A phenylalanine on one helix of the target, an ABC transporter domain-containing protein from Bacteroidota, sits at the heart of the site covered by this 71-residue minibinder. All structures and outcomes here are computed, and no affinity is measured.

Target sequence: MITLDNISKRFENSWIFKNISYSFADGSRYAVLGNNGSGKSTLLRCIAGIHAVNKGSITYTINGQPVAPENFYPHYSFCAPGMDIIEEMTLEEFLKFHFSFKPALPGYTVTDVIREIELKHFAGQQIRNFSSGMKQRVKLGQALFSHTPIVFLDEPCTNLDKKGIDLYQHLLALTTTAERTIIIASNDPREYPAADHILDMNTLSHSDKLTVG

Starting binder: MTIEEIRDKLIGMTKEELIELFEEAVDDYLDDKSPESEQYVLYIYEVLEIRGLTNYKKVKENYDRFLEALQ

Structure prediction before any mutation:
């Protein structure tokens, strides 16, 4: 469970979001909606503990035990358009090293993951030579096939064509168990099939002071 | 160094230790330009990314120094 208690985030003199309170239950699928510039990517990074909030607090409970924010990173995987993958490595080298820190899902080898993201003929090639769509599939592969209870996906279909979007949806379904928590920042309904909860940045940012009326 | 040896070395480090080690690794690479020192920089950077630490100014600056030298 991840609990947001009245959190606000500012860069310089501009508030990105204010006064968000929400609890993410274990094993549920969340879509956080908002136009570009609405702060949804910043919110995901705050939830993951990558960015510190300016006000409020975030608490983490994994398997019924509190987890300090500095110890949260082993429990999640992350895919975002602006994240770095090590492009100087070959695809096989990158995934092998990544899965040595965040083991692959039970029963999956590096070769299996490369096949599932449909890059089997590129295993020995440097990622820097990949198209933007191929690089996005690598980001999805490391995030979805890491054996973590929580997955953050920020605009996961970025740089994907129709075939790539179909692949993403297949991979999401393949890797989502009832126990896995998925939190997707999106402005495209194709990115969050079967979401249990739909949140809107505009409502979320000042919802803790609103009474539905 | 094997992947397992690198993992074992890096997994127990604090944030501050990793950031300092990354700078040292980049400096060492800039001095010798060997394939081994290059790979070491890349492994440390991947650990920094795994931990969500690549947005630190010092990490960005040193990674930029590294990438410029790879040209």
């Amino acid at each position: 469970m991840i609990t947001l208690d009245n959190i606000s985030k500012r860069f310089e003199n501009s508030w990105i979001f204010k006064n968000i309170s929400y609890s993410f239950a274990d094993g549920s699928r969340y879509a956080v909606l908002g136009n570009n510039g609405s702060g949804k990517s910043t919110l995901l990074r705050c939830i993951a503990g990558i960015h510190a909030v300016n006000k409020g607090s975030i608490t983490y409970t994994i398997n019924g035990q509190p987890v300090a924010p500095e110890n949260f990173y082993p429990h999640y995987s992350f895919c975002a358009p602006g994240m770095d993958i090590i492009e100087e490595m070959t695809l096989e080298e990158f995934l092998k090293f990544h899965f040595s820190f965040k083991p692959a899902l039970p029963g999956y080898t590096v070769t299996d993951v490369i096949r599932e993201i449909e890059l089997k003929h590129f295993a020995g090639q440097q990622i820097r030579n990949f198209s933007s769509g191929m690089k996005q599939r690598v980001k999805l592969g490391q995030a979805l096939f890491s054996h973590t209870p929580i997955v953050f996906l920020d605009e996961p279909c970025t740089n994907l064509d129709k075939k790539g979007i179909d692949l993403y949806q297949h991979l999401l379904a393949l890797t989502t168990t009832a126990e896995r928590t998925i939190i997707i920042a999106s402005n495209d309904p194709r990115e969050y099939p079967a979401a249990d909860h739909i949140l809107d940045m505009n409502t979320l940012s000042h919802s803790d002071k609103l009474t539905v009326g | 160094m094997t992947i397992e040896e690198i993992r074992d070395k890096l997994i127990g480090m604090t944030k501050e230790e990793l950031i300092e080690l990354f700078e040292e690794a980049v400096d060492d690479y800039l001095d010798d330009k060997s394939p081994e020192s290059e790979q070491y920089v890349l492994y440390i950077y991947e650990v920094l990314e795994i931990r969500g630490l690549t947005n630190y100014k010092k990490v960005k600056e040193n990674y930029d120094r590294f990438l410029e030298a790879l040209q």

That phenylalanine, target F97, meets binder I3 and I6 from helix 1 and Y43, E46 and V47 from helix 3. Each step alters the binder and is compared with the parent sequence, the best design up to that point.

Step 1 is I11D, at a helix 1 isoleucine that grazes target Y73. The variant ranks worse and is dropped. The aspartate only brushes target F101, and a charge may be a poor substitute for a hydrocarbon beside this aromatic surface.

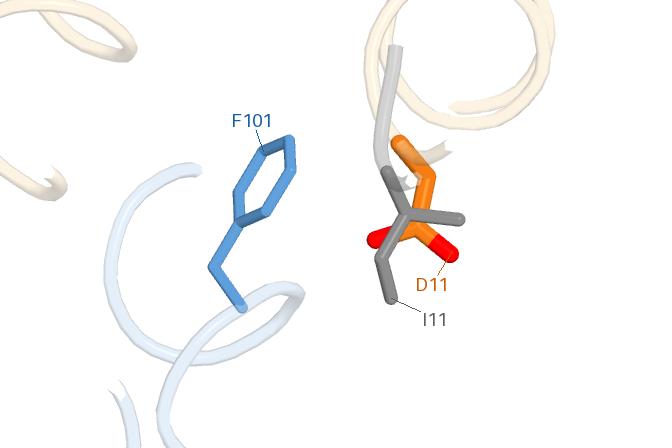
I11D near target F101, with the old side chain in gray, the new one in orange and target residues in blue. These views use one predicted model apiece and draw its polar contacts as dashes; a bond that most other predictions lack is treated as absent in the text.

Step 2 combines E46D+E49K+I50E in helix 3. Binder E46 lies against target I86, F94 and F97 and hydrogen-bonds to H98, binder E49 is near the like-charged target D84, and binder I50 rests on target Y73 and F101. The combination is expected to reduce affinity greatly and is discarded. No reliable binding pose emerges, so the changes cannot be judged separately.

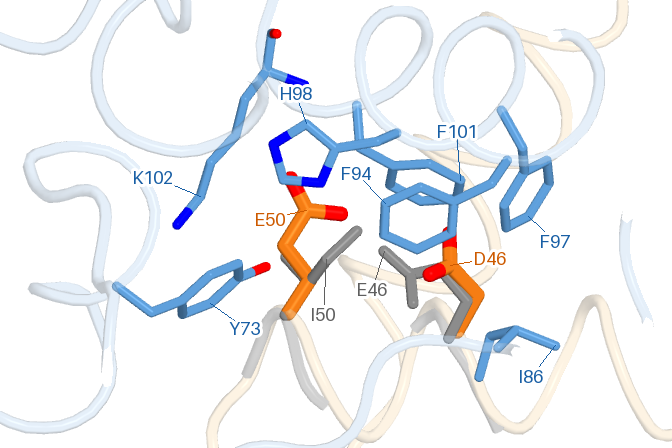
E46D and I50E laid onto the parent's pose, near target Y73, I86, F94, F97, H98 and F101.

Step 3, G52E, adds a side chain to a loop glycine that skims target I50. The change is expected to hurt and is not kept. The glutamate makes fuller contact with that isoleucine, but it plausibly costs the loop flexibility while bringing a charge to a nonpolar partner.

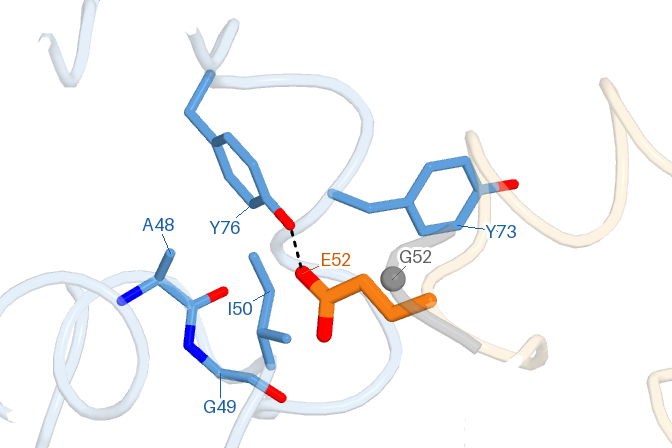
G52E near target I50, Y73 and Y76.

Step 4 makes E46D alone, shortening the glutamate that reaches target I86, F94, F97 and H98. It ranks far worse and is rejected. The complex again cannot be placed with confidence, so this change would suffice to explain step 2. Since the charge is conserved, length probably matters: aspartate offers the hydrophobic residues one methylene fewer and holds its carboxylate closer to the backbone.

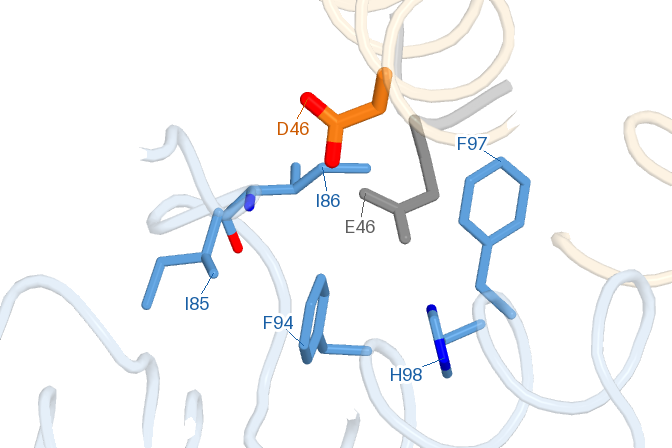
E46D among target I85, I86, F94, F97 and H98.

Step 5, R7K, replaces the helix 1 arginine lying across target S100 and F101. Affinity is expected to fall, and the arginine stays. Lysine keeps both contacts and adds a hydrogen bond to the S100 backbone, so the contacts do not explain the loss. Arginine's flat guanidinium group may suit the ring better.

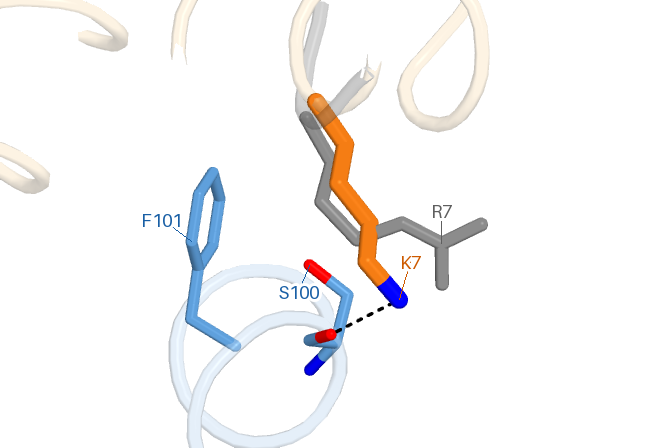
R7K beside target S100 and F101.

Step 6 is L67Y, at a helix 4 leucine on the fringe of target E88. The ranking is essentially unchanged, and the parent sequence stands. Tyrosine is just as marginal a contact, so its ring and hydroxyl apparently find little to do.

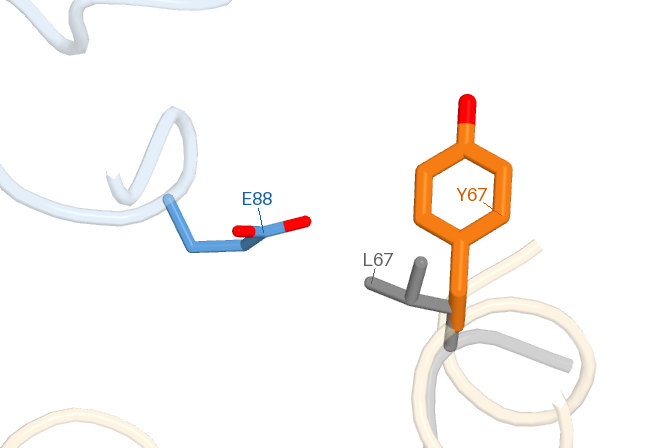
L67Y near target E88.

In step 7, R7Y returns to the arginine over target S100 and F101. The variant ranks worse and is set aside. Tyrosine touches the same residues, and the contacts give no clear cause. Together with step 5, this suggests that neither a positive charge nor a flat group alone reproduces what arginine offers.

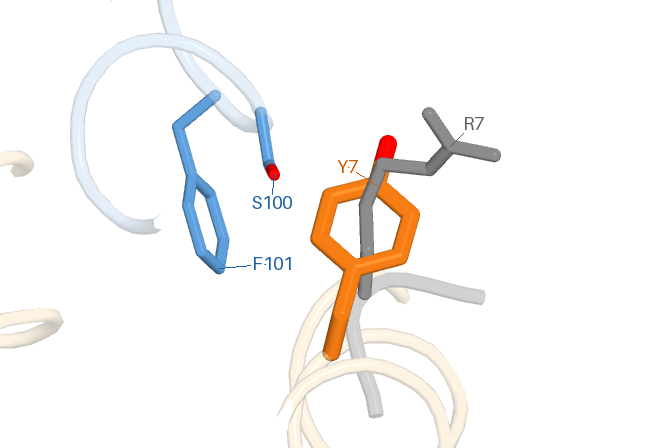
R7Y beside target S100 and F101.

Step 8, E49Y, removes the helix 3 carboxylate that sits near target D84. It is expected to reduce affinity and is not carried forward. The tyrosine leans on target M83 and the like-charge pairing is gone, so the contacts leave the result unexplained. Relieving an apparent repulsion does not guarantee a gain.

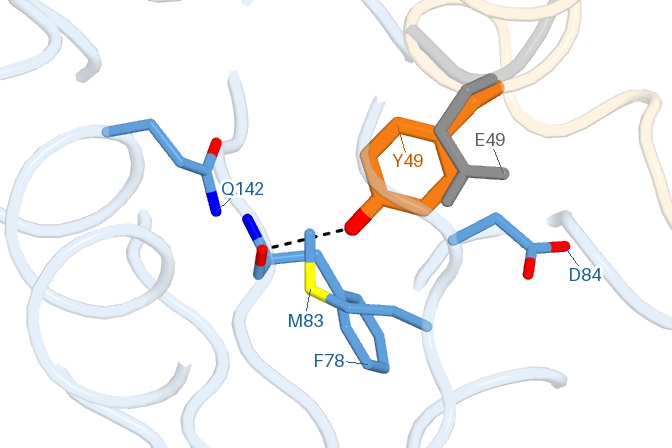
E49Y near target F78, M83, D84 and Q142.

Step 9, V41A, trims a helix 3 valine with no persistent target contact. The effect is predicted to be neutral, and valine is retained. Alanine also stays clear of the target, consistent with a position that contributes little to the interface.

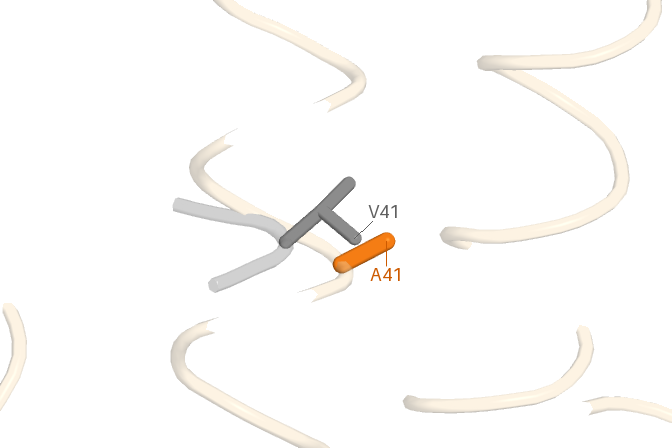
V41A, with no target residue close enough to draw.

Step 10 is N55H, at a loop asparagine in glancing contact with target R45, I50 and H51. The change is expected to enhance affinity, and the variant becomes the parent sequence. Histidine settles against target I50 and H51. Its ring probably supplies a broader packing surface than the amide while remaining polar enough for the edge of the site.

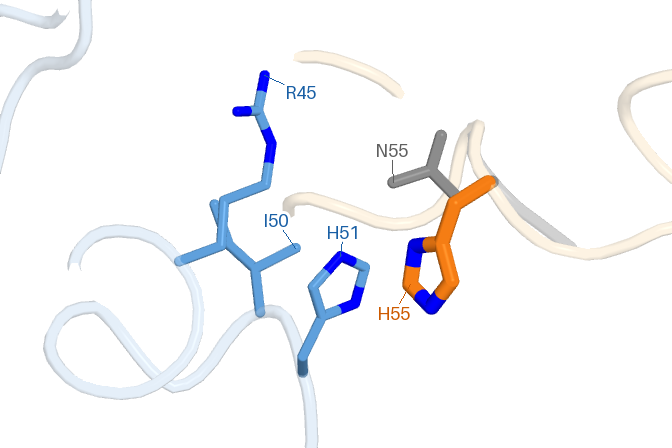
N55H beside target R45, I50 and H51.

Step 11 joins E20D+Q39K+E46Q. Binder E20 in helix 2 and Q39 in helix 3 have no lasting target contacts, whereas E46 touches target I86, F94, F97 and H98. The combination ranks better, and all three changes are carried forward. D20 remains away from the target, and K39 forms a salt bridge with target E93. Q46 keeps the hydrophobic contacts, adds target M89, and hydrogen-bonds to the F94 backbone in place of H98. Binder Y63 also recovers a hydrogen bond to target E88 seen in the starting design. Glutamine preserves the reach that aspartate lacks and may be easier to bury than glutamate, but no change here can be credited individually.

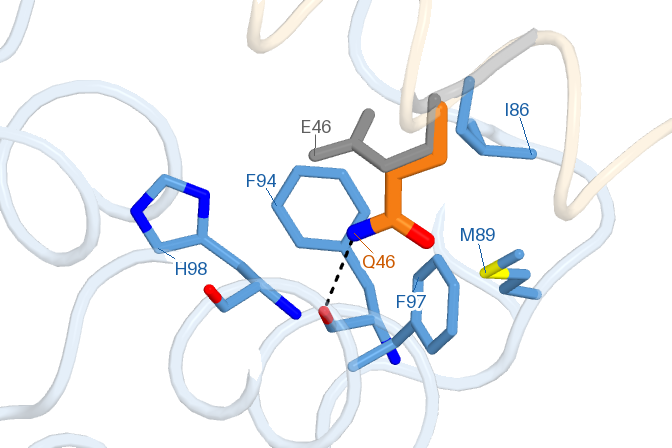
E46Q among target I86, M89, F94, F97 and H98.

Step 12 makes I11E+I50E+R51H. In the current parent sequence, binder I11 contacts target F101, binder I50 contacts target H98 and F101, and binder R51 contacts target Y73. The set is expected to hurt severely and is abandoned. The prediction yields no dependable pose. Replacing both isoleucines around target F101 with carboxylates is a plausible cause, although R51H may contribute.

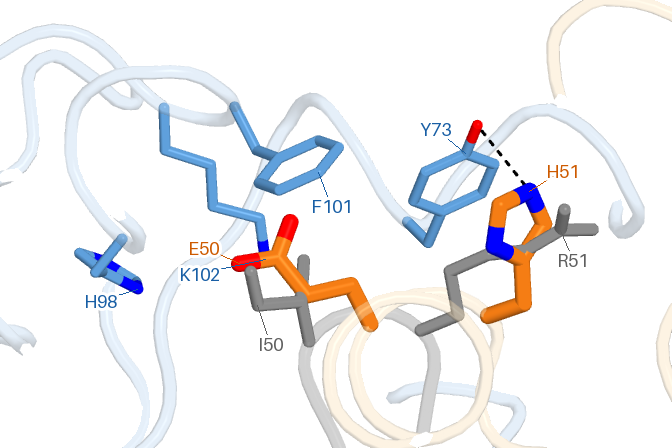
I50E and R51H near target Y73, H98, F101 and K102.

Step 13, V47A, shrinks the helix 3 valine that touches target F97 and F101. It is expected to help and is adopted into the parent sequence. Alanine keeps the F101 contact and gives up F97, so added contact at this position cannot account for the gain. The smaller side chain may let the helix seat more comfortably, and alanine also favors helical structure more than valine does.

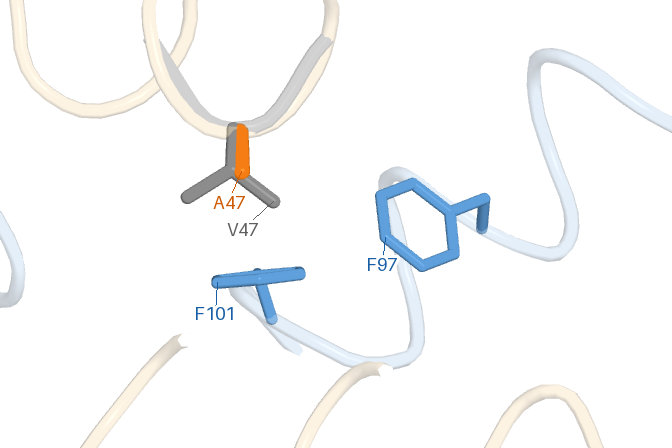
V47A facing target F97 and F101.

Step 14 combines I6V+R7H+I11D in helix 1. Binder I6 rests on target F97 and I11 on F101, while R7 spans target S100 and F101 and now hydrogen-bonds to the S100 backbone. The variant ranks worse and is dropped. V6 and H7 preserve their predecessors' contacts, and binder I50 gains a backbone hydrogen bond with target K102, but D11 scarcely reaches F101. That weakened contact may be responsible, though the changes are not separated here.

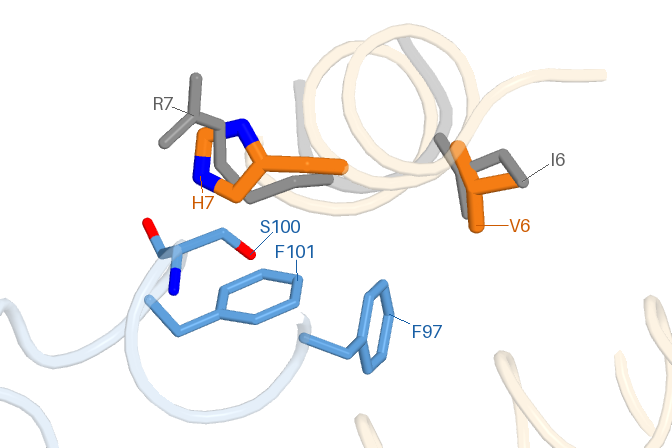
R7H and I6V beside target F97, S100 and F101.

Step 15, K15N, alters a helix 2 lysine that makes no regular contact with the target. Affinity is expected to drop, so the lysine remains. Asparagine is no more engaged, yet binder L10 gains contact with target F101, while binder Q46 loses target M89 and binder E49 stops resting against target D84. These shifts suggest an indirect effect on how the helices sit.

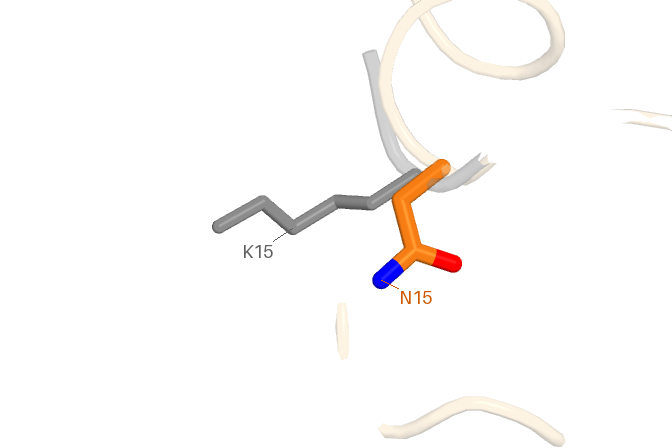
K15N, with no target residue close enough to draw.

Step 16 applies I11D alone to the present parent sequence, where the isoleucine lies against target F101. It ranks far worse and is rejected. Aspartate keeps only a faint contact with the ring, and binder E49 again loses its packing against target D84. The penalty is larger than in step 1, perhaps because I11 now has a real hydrophobic contact to lose.

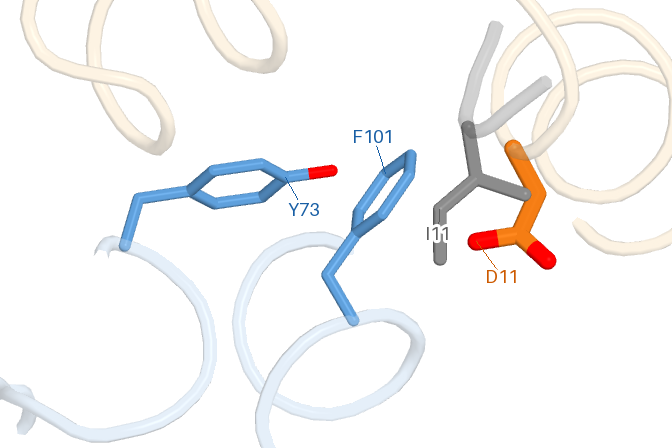
I11D near target Y73 and F101.

The best design overall comes from step 13. It carries E20D+Q39K+E46Q+V47A+N55H, ranks far better than the starting binder and has a confidently predicted interface.

Final binder: MTIEEIRDKLIGMTKEELIDLFEEAVDDYLDDKSPESEKYVLYIYQALEIRGLTHYKKVKENYDRFLEALQ

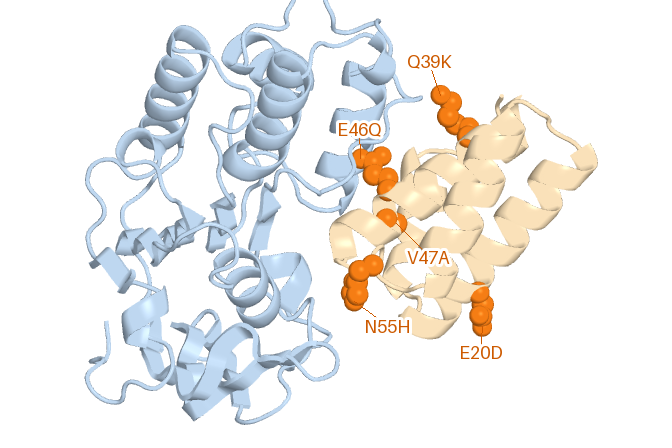
The final complex, with the target in pale blue, the binder in pale orange and side chains that differ from the start as orange spheres.

Against this target, the predictions favor hydrophobic coverage of F97 and F101. Binder I3, I6 and Y43 cover the former and I11 and I50 the latter, with a small alanine preferred to valine at 47. Arginine is the best residue tried at binder position 7, across target S100 and F101. Position 46 appears to need enough length to reach among target I86, F94 and F97, and the best design uses glutamine there, introduced together with the K39 salt bridge to target E93. At the margins, the predictions favor histidine at binder position 55 against target I50 and H51. Binder L42 and Y45 also cover target I86, with Y45 hydrogen-bonding to D84, though neither is varied.

The predictions disfavor aspartate at binder positions 11 and 46, glutamate at 52, tyrosine at 49 and asparagine at 15. Glutamate at 50 is also suspect, although it appears only in combinations.